Interviewer: The target is a UPF0033 domain-containing protein from Rhodospirillales: MTEQNNYSLDITADVCPMTFVRAKLLIEKMSPGQLAEIRLKGMEPLINVPRSLAELGHEIVSIQAEDGAATDGPHRLVVRKK

The starting nanobody, numbered sequentially along its chain, is: DVQLQASGGGSVQAGGSLRLSCVASQNLSITAVLGWYRQVPGSQRERVALITQFLSLYAGSVEGRFTISRDNAKNSIYLQMNNLKPEDSAVYYCRAELSRVYWGQGTQVTVSS

Predicted starting complex, target first:
Amino acid sequence: MTEQNNYSLDITADVCPMTFVRAKLLIEKMSPGQLAEIRLKGMEPLINVPRSLAELGHEIVSIQAEDGAATDGPHRLVVRKK
Amino acid sequence: DVQLQASGGGSVQAGGSLRLSCVASQNLSITAVLGWYRQVPGSQRERVALITQFLSLYAGSVEGRFTISRDNAKNSIYLQMNNLKPEDSAVYYCRAELSRVYWGQGTQVTVSS
């Protein structure tokens, strides 16, 4: 069972590369094993943020569209720091 | 270099379906960003659908009607296009983003009312 964590970030108002920069800075504050929930939207962030975090070695636990959201609308990305 | 060969275009009546195929000359990494774009004369290419390691994404105008997929064993990317409309008429290009971006030559889709 993973510990409860309070790491969350909403980057839906940002554009690349700031979306990834903010996600990376959040995760840098975390300890290995902790979870973050990142809210993001748009085709470019939805492609780039999960890919870049995975390239850094973190686990992409899930990406789920919010109820009723369009394919490029708001999603909730759950990432585990490794 | 990777070469991409698109096929499956043609003429159909509105409401019809087409399936586009794109075959790569070599195996594509699971981390590649693969997709379909389309272009009408006088306009920029627009993104239609993308598929990544983690998800598939669609332009709003095709959501619910088009489905992108990949078959790694065949080095192929597909676009299933259902309920076609005249505004879907365009040249469709497949694209693969690895360390570099590669484009197919395009396949014409024409939808008549």

Designer: Every structure and binding effect here is a computer prediction, not a measurement.

Interviewer: Do leucine 55 to serine and leucine 57 to methionine make the nanobody a weaker or stronger partner?

Designer: Far weaker, by prediction, with no reliable pose. Both leucines sit in CDR2: Leu55 rests against the target's Leu46 and Ile63, and Leu57 against its Met43, Leu46 and Ile47. Small, polar serine probably covers this greasy patch poorly, though methionine may share the blame. The start remains the working design.

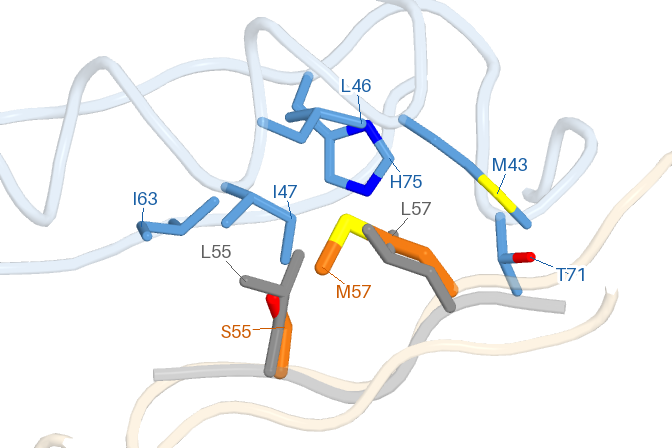
Leucine 55 to serine and leucine 57 to methionine, old side chains gray and new orange, with the target's Met43, Leu46, Ile47 and Ile63 in blue. Only one of the repeated predictions is pictured each time, with dashes for its possible hydrogen bonds; the text follows the consensus of the predictions, so the two can differ.

Interviewer: Is binding impaired by phenylalanine 54 to isoleucine with leucine 55 to isoleucine?

Designer: Yes, severely, the prediction says, so neither stays. Phe54 spans the target's Pro50, Ala54, Ile60 and Ile63, bridging helix and strands. Isoleucine may lack the ring's reach, but no trustworthy complex emerges to confirm that.

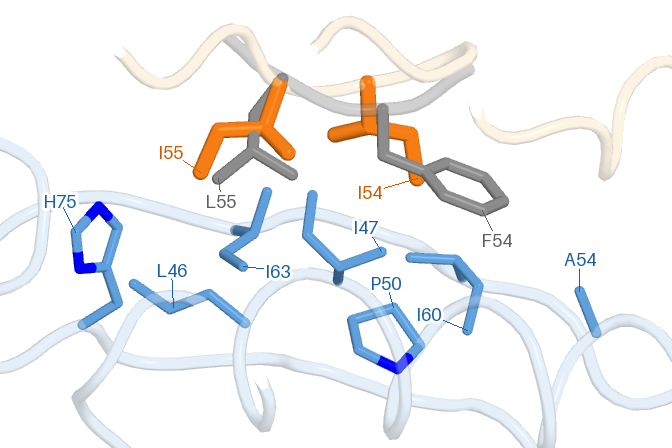
Isoleucine replacements at 54 and 55, with the target's Leu46, Pro50, Ala54, Ile60 and Ile63.

Interviewer: Were the binder to carry threonine 52 to leucine and serine 56 to arginine, how would it fare?

Designer: Likely far worse than the working design, which stands. Thr52 lies against the target's Ile47, while Ser56 grazes its Thr71. The variant finds no dependable placement, perhaps because larger side chains crowd CDR2.

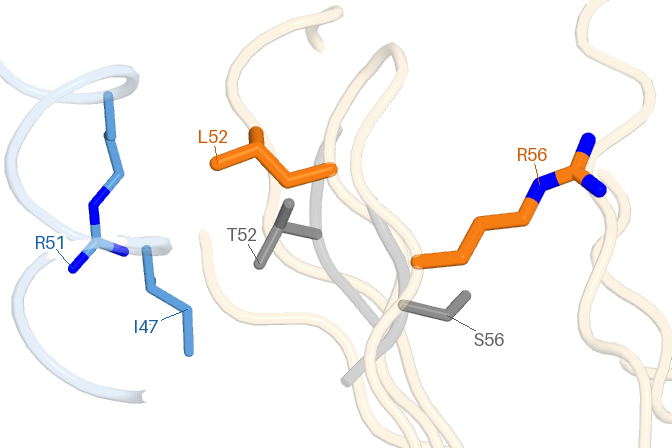
Threonine 52 to leucine and serine 56 to arginine, with the target's Ile47 and Arg51.

Interviewer: Weaker or stronger with valine 33 to tryptophan and leucine 57 to isoleucine?

Designer: Much weaker, it appears from the model, and both are dropped. Val33, in CDR1, only brushes the target's Ile47 and Arg51. Tryptophan may not fit there, or isoleucine may disturb the packing at 57. The pose is too uncertain to tell.

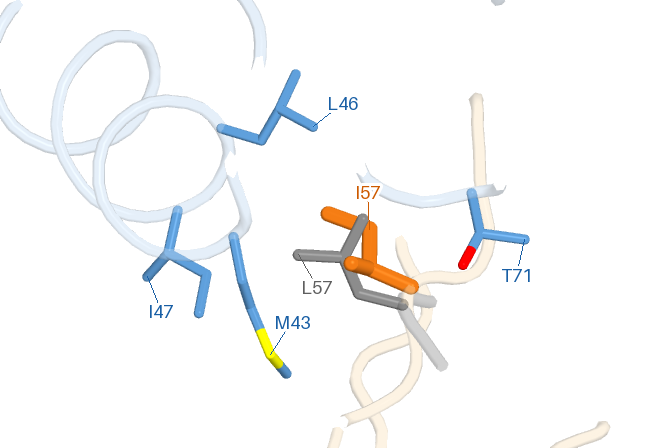
Leucine 57 to isoleucine, with the target's Met43, Leu46, Ile47 and Thr71.

Interviewer: Do leucine 50 to glutamate and glutamate 97 to valine impair binding?

Designer: No, predicted binding is about preserved. Glu50 leans on the target's Ile47 as leucine did. CDR3 loses the salt bridge from Glu97 to the target's Arg51, but the binder's Arg47 gains one with Glu44, and its Val33 settles against Arg51. These changes may cancel. The working design is unchanged.

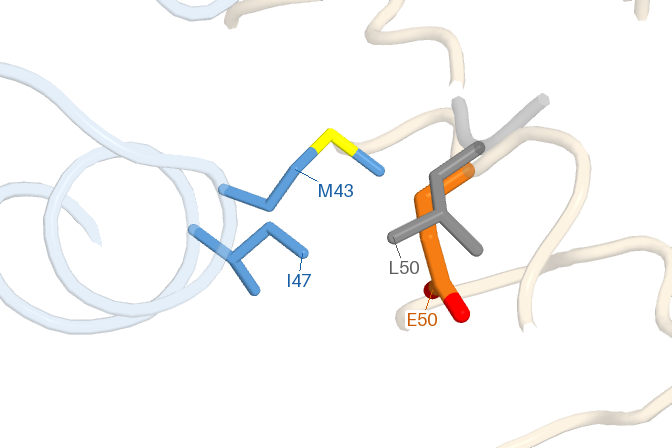
Leucine 50 to glutamate, with the target's Met43 and Ile47.

Interviewer: How would leucine 55 to valine with leucine 57 to arginine fare?

Designer: Likely worse, so they are set aside. Val55 trades the target's Leu46 for Ile47. Arg57 keeps leucine's contacts and hydrogen-bonds to the backbone of the target's Thr71, but the binder's Tyr58 and Glu63 lose their own bonds to that residue. This may outweigh gains elsewhere, including the Arg47 salt bridge.

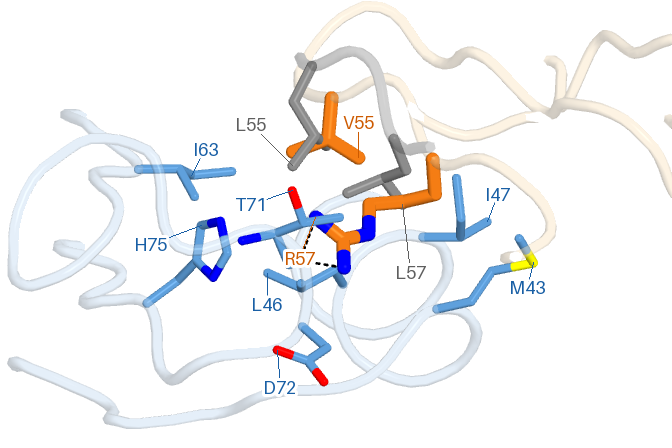
Leucine 55 to valine and leucine 57 to arginine, with the target's Leu46, Ile47, Ile63 and Thr71.

Interviewer: Do threonine 31 to glutamate and glutamate 97 to tryptophan give a weaker or stronger partner?

Designer: Weaker, as modelled, and neither is kept. Thr31 had no stable contact, and Glu31 merely skims the target's Arg51. Trp97 gives up the salt bridge for glancing contact with Asn48 and Arg51, apparently with nothing to compensate.

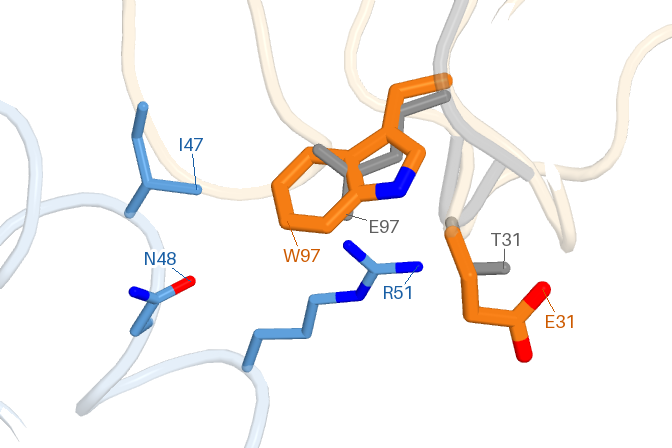
Threonine 31 to glutamate and glutamate 97 to tryptophan, with the target's Asn48 and Arg51.

Interviewer: Is binding impaired by tyrosine 58 to tryptophan plus glutamate 97 to tyrosine?

Designer: Yes, in the prediction, so the start still stands. Trp58 retains the packing and backbone hydrogen bond with the target's Thr71, but the binder's Glu63 loses its bond there. Tyr97 lies against the target's Arg51 without pairing with its charge. Either loss could matter.

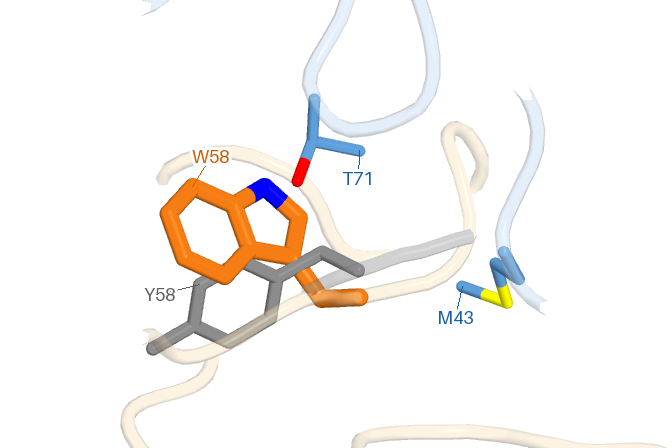
Tyrosine 58 to tryptophan, with the target's Met43 and Thr71.

Interviewer: Suppose the binder carried leucine 55 to isoleucine and leucine 57 to proline?

Designer: It would likely fare better, and this becomes the working design. Ile55 keeps the target's Leu46 and reaches His75 instead of Ile63. Pro57 keeps Met43 and Ile47 but leaves Leu46. The binder's Val33 now presses on Arg51, its Leu50 meets Met43, and its Glu63 adds a hydrogen bond to Thr71. Proline may stiffen CDR2 helpfully, though the credit belongs to the pair.

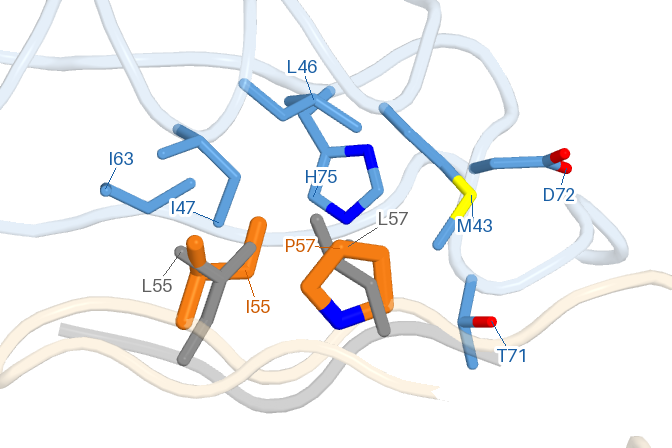
Leucine 55 to isoleucine and leucine 57 to proline, with the target's Met43, Leu46, Ile47 and His75.

Interviewer: Weaker or stronger with phenylalanine 54 to glutamine and tyrosine 58 to tryptophan?

Designer: Far weaker by prediction, with no convincing pose, so both go. Polar glutamine seems ill suited to the largely hydrophobic surface under Phe54, which now includes the target's Arg51. Tryptophan may also unsettle the hold on its Thr71.

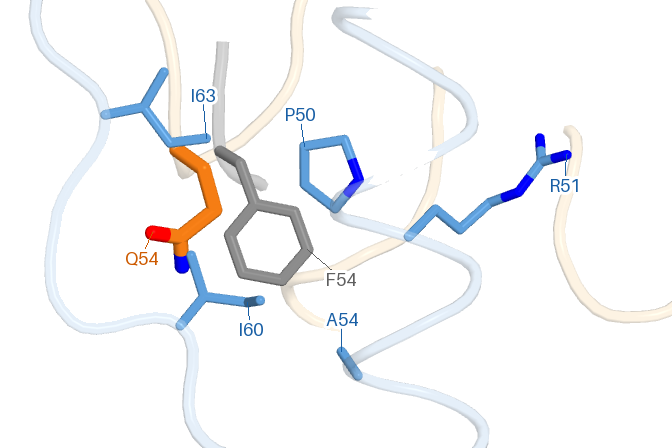
Phenylalanine 54 to glutamine, with the target's Pro50, Arg51, Ala54, Ile60 and Ile63.

Interviewer: Do serine 56 to threonine and tyrosine 58 to glycine impair binding?

Designer: Badly, the model suggests, and they are discarded. Ser56 hardly meets the target's Thr71, whereas Tyr58 rests on it and bonds through the backbone. Glycine removes the ring and loosens the chain, making it the likelier culprit, but the complex is too uncertain to show this.

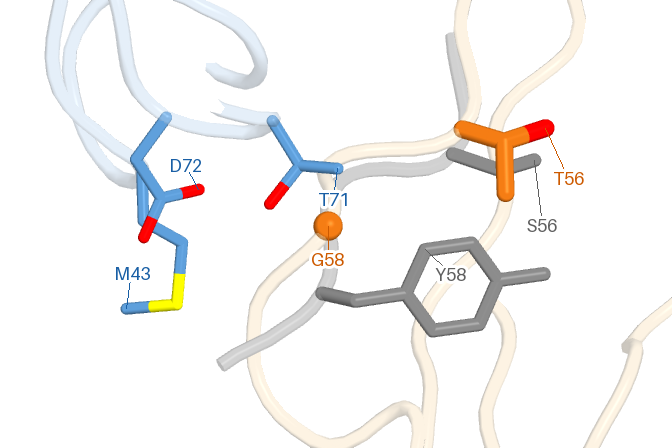
Serine 56 to threonine and tyrosine 58 to glycine, with the target's Met43, Thr71 and Asp72.

Interviewer: How would phenylalanine 54 to leucine with proline 57 to valine compare?

Designer: Likely worse than the working design, which stays. Leu54 only grazes the target's Pro50 and Ile60, where the ring lay broadly. Val57 adds Leu46 and Thr71 to proline's contacts, apparently without making up the difference.

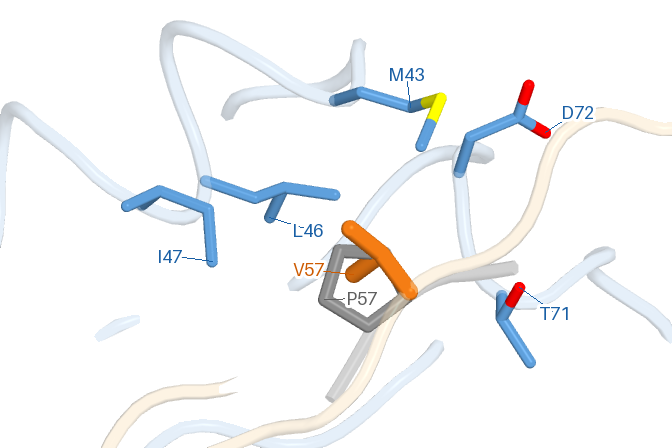
Proline 57 to valine, with the target's Met43, Leu46, Ile47 and Thr71.

Interviewer: And phenylalanine 54 to leucine with proline 57 to leucine: weaker or stronger?

Designer: Far weaker, as computed, without a credible pose, so it is dropped. Only position 57 differs from the previous trial. Alongside Leu54, then, compact valine seems to suit the spot by the target's Met43 and Ile47 better than leucine.

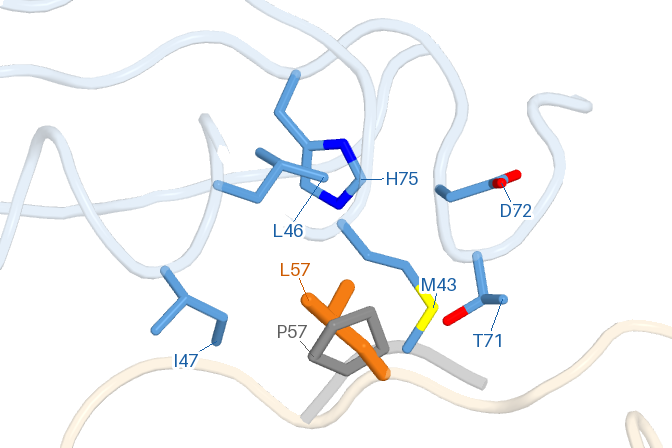
Proline 57 to leucine, with the target's Met43, Leu46 and Ile47.

Interviewer: Is binding impaired by threonine 31 to asparagine and leucine 50 to proline?

Designer: Not at all; it's predicted to be enhanced, and both join the working design. Thr31 had come to brush the target's Arg51, and Asn31 makes a backbone hydrogen bond to it. The binder's Pro50 keeps leucine's contacts with Met43 and Ile47. Its Pro57 leaves Ile47, and its Glu63 no longer sits close to the target's similarly charged Asp72. The new bond or reduced repulsion may help.

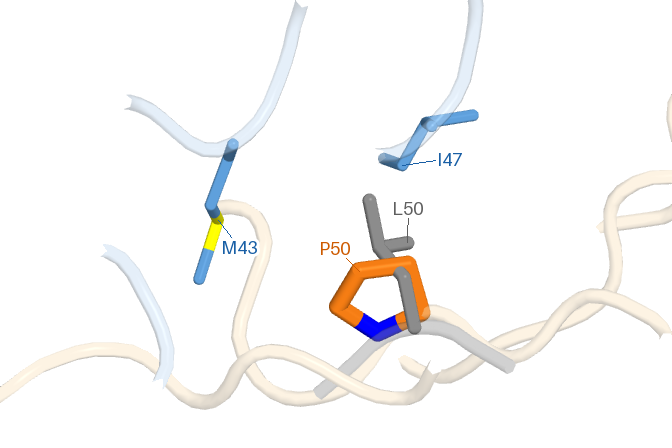
Leucine 50 to proline, with the target's Met43 and Ile47.

Interviewer: Were it to carry glutamine 53 to phenylalanine and isoleucine 55 to leucine, how would it do?

Designer: Likely far worse, so neither is adopted. Gln53 had no lasting contact, while Ile55 lay against the target's Leu46 and His75. Leucine served in the starting design, so the new ring or the altered loop may be responsible. There is no reliable pose to settle it.

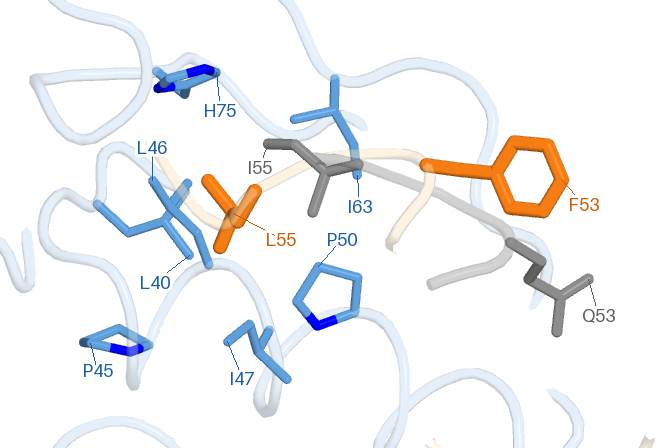
Glutamine 53 to phenylalanine and isoleucine 55 to leucine, overlaid on the earlier design's pose, with the target's Leu46, Pro50, Ile63 and His75.

Interviewer: Do valine 33 to leucine and serine 56 to glutamate make it weaker or stronger?

Designer: Much weaker, predictions suggest, and both are rejected. Val33 now nestles against the target's Ile47 and Arg51, where leucine may be too long. Glutamate also adds negative charge near the target's loop bearing Thr71 and Asp72. With the placement uncertain, both explanations are guesses.

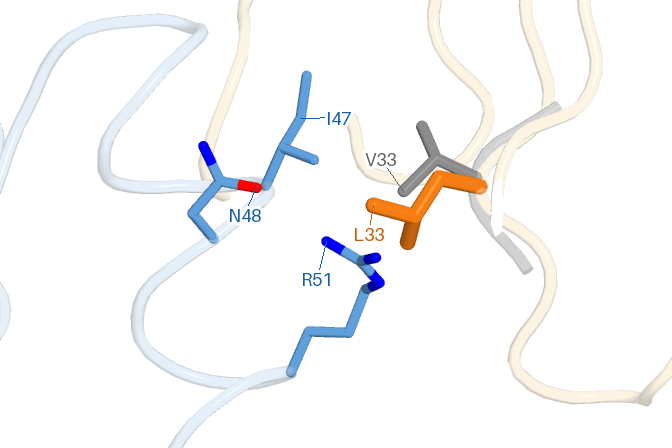
Valine 33 to leucine, overlaid on the earlier design's pose, with the target's Ile47, Asn48 and Arg51.

Interviewer: Do serine 29 to proline and serine 56 to threonine impair binding?

Designer: No, modelled binding improves, and this is the new working design. The contacts don't explain why. Position 29 stays clear of the target, and Thr56 skims its Thr71 as serine did. The binder's Asn31 and Phe54 even lose their hold on Arg51, and its Glu63 returns near Asp72. Proline might steady CDR1.

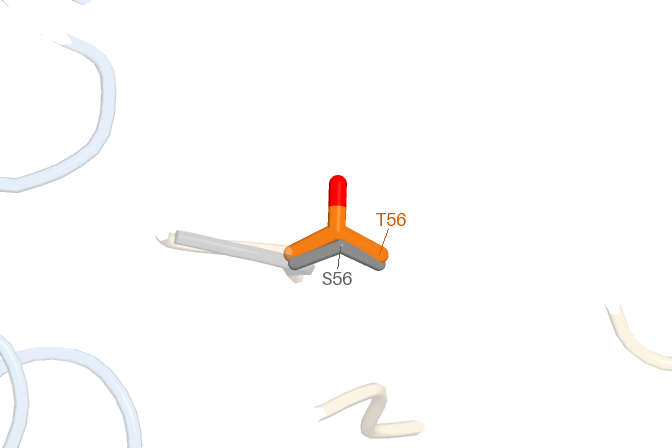
Serine 56 to threonine, with no target residue near enough to draw.

Interviewer: How would valine 33 to methionine with phenylalanine 54 to leucine fare?

Designer: Likely far worse, with no dependable complex, so the working design stands. Methionine may crowd the target's Ile47 and Arg51, where valine fitted, while leucine probably covers less of its Pro50, Ala54 and Ile60 than the ring did.

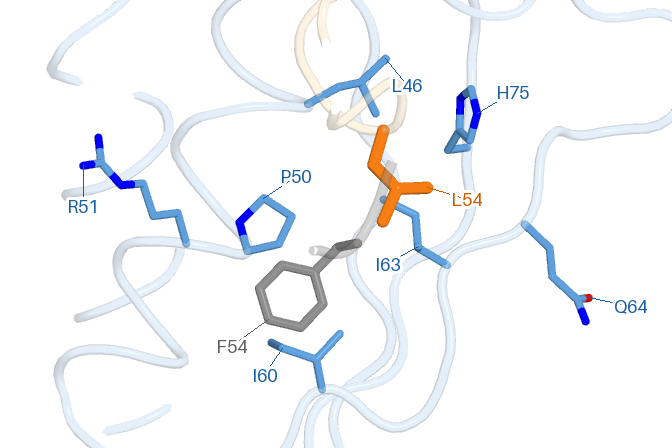
Phenylalanine 54 to leucine, overlaid on the earlier design's pose, with the target's Pro50, Arg51, Ile60 and Ile63.

Interviewer: Which design is best overall?

Designer: The one carrying Pro29, Asn31, Pro50, Ile55, Thr56 and Pro57. It is predicted to bind far better than the start, with a confidently modelled interface: DVQLQASGGGSVQAGGSLRLSCVASQNLPINAVLGWYRQVPGSQRERVAPITQFITPYAGSVEGRFTISRDNAKNSIYLQMNNLKPEDSAVYYCRAELSRVYWGQGTQVTVSS

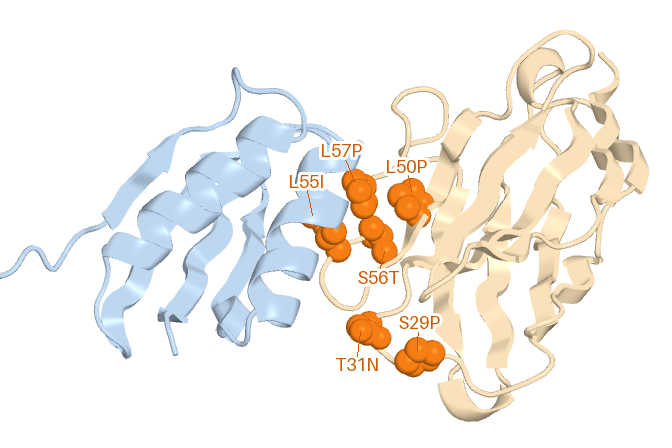
The final complex, target pale blue and binder pale orange, with side chains that differ from the start as orange spheres.

Interviewer: What does this target want from a binder?

Designer: The predictions favor hydrophobic CDR2 side chains over its helix and neighboring strands. That means Phe54 on the target's Pro50, Ala54 and Ile60, and Ile55 on its Leu46, Ile63 and His75. Compact residues cover the rest: the binder's Pro50, Thr52 and Val33 meet Ile47, and its Pro57 meets Met43 and Leu46.

Polar contacts flank this core. The binder's Tyr58 and framework Glu63 hydrogen-bond to Thr71, while its Arg47 pairs with Glu44 and its Glu97 with Arg51, though that last bridge appears tradable.

The predictions disfavor losing the ring at 54, enlarging Val33, replacing Tyr58, shrinking residue 55, long charged side chains at 56 and aromatics at 97. Because every replacement came with a partner, these preferences are inferred from pairs.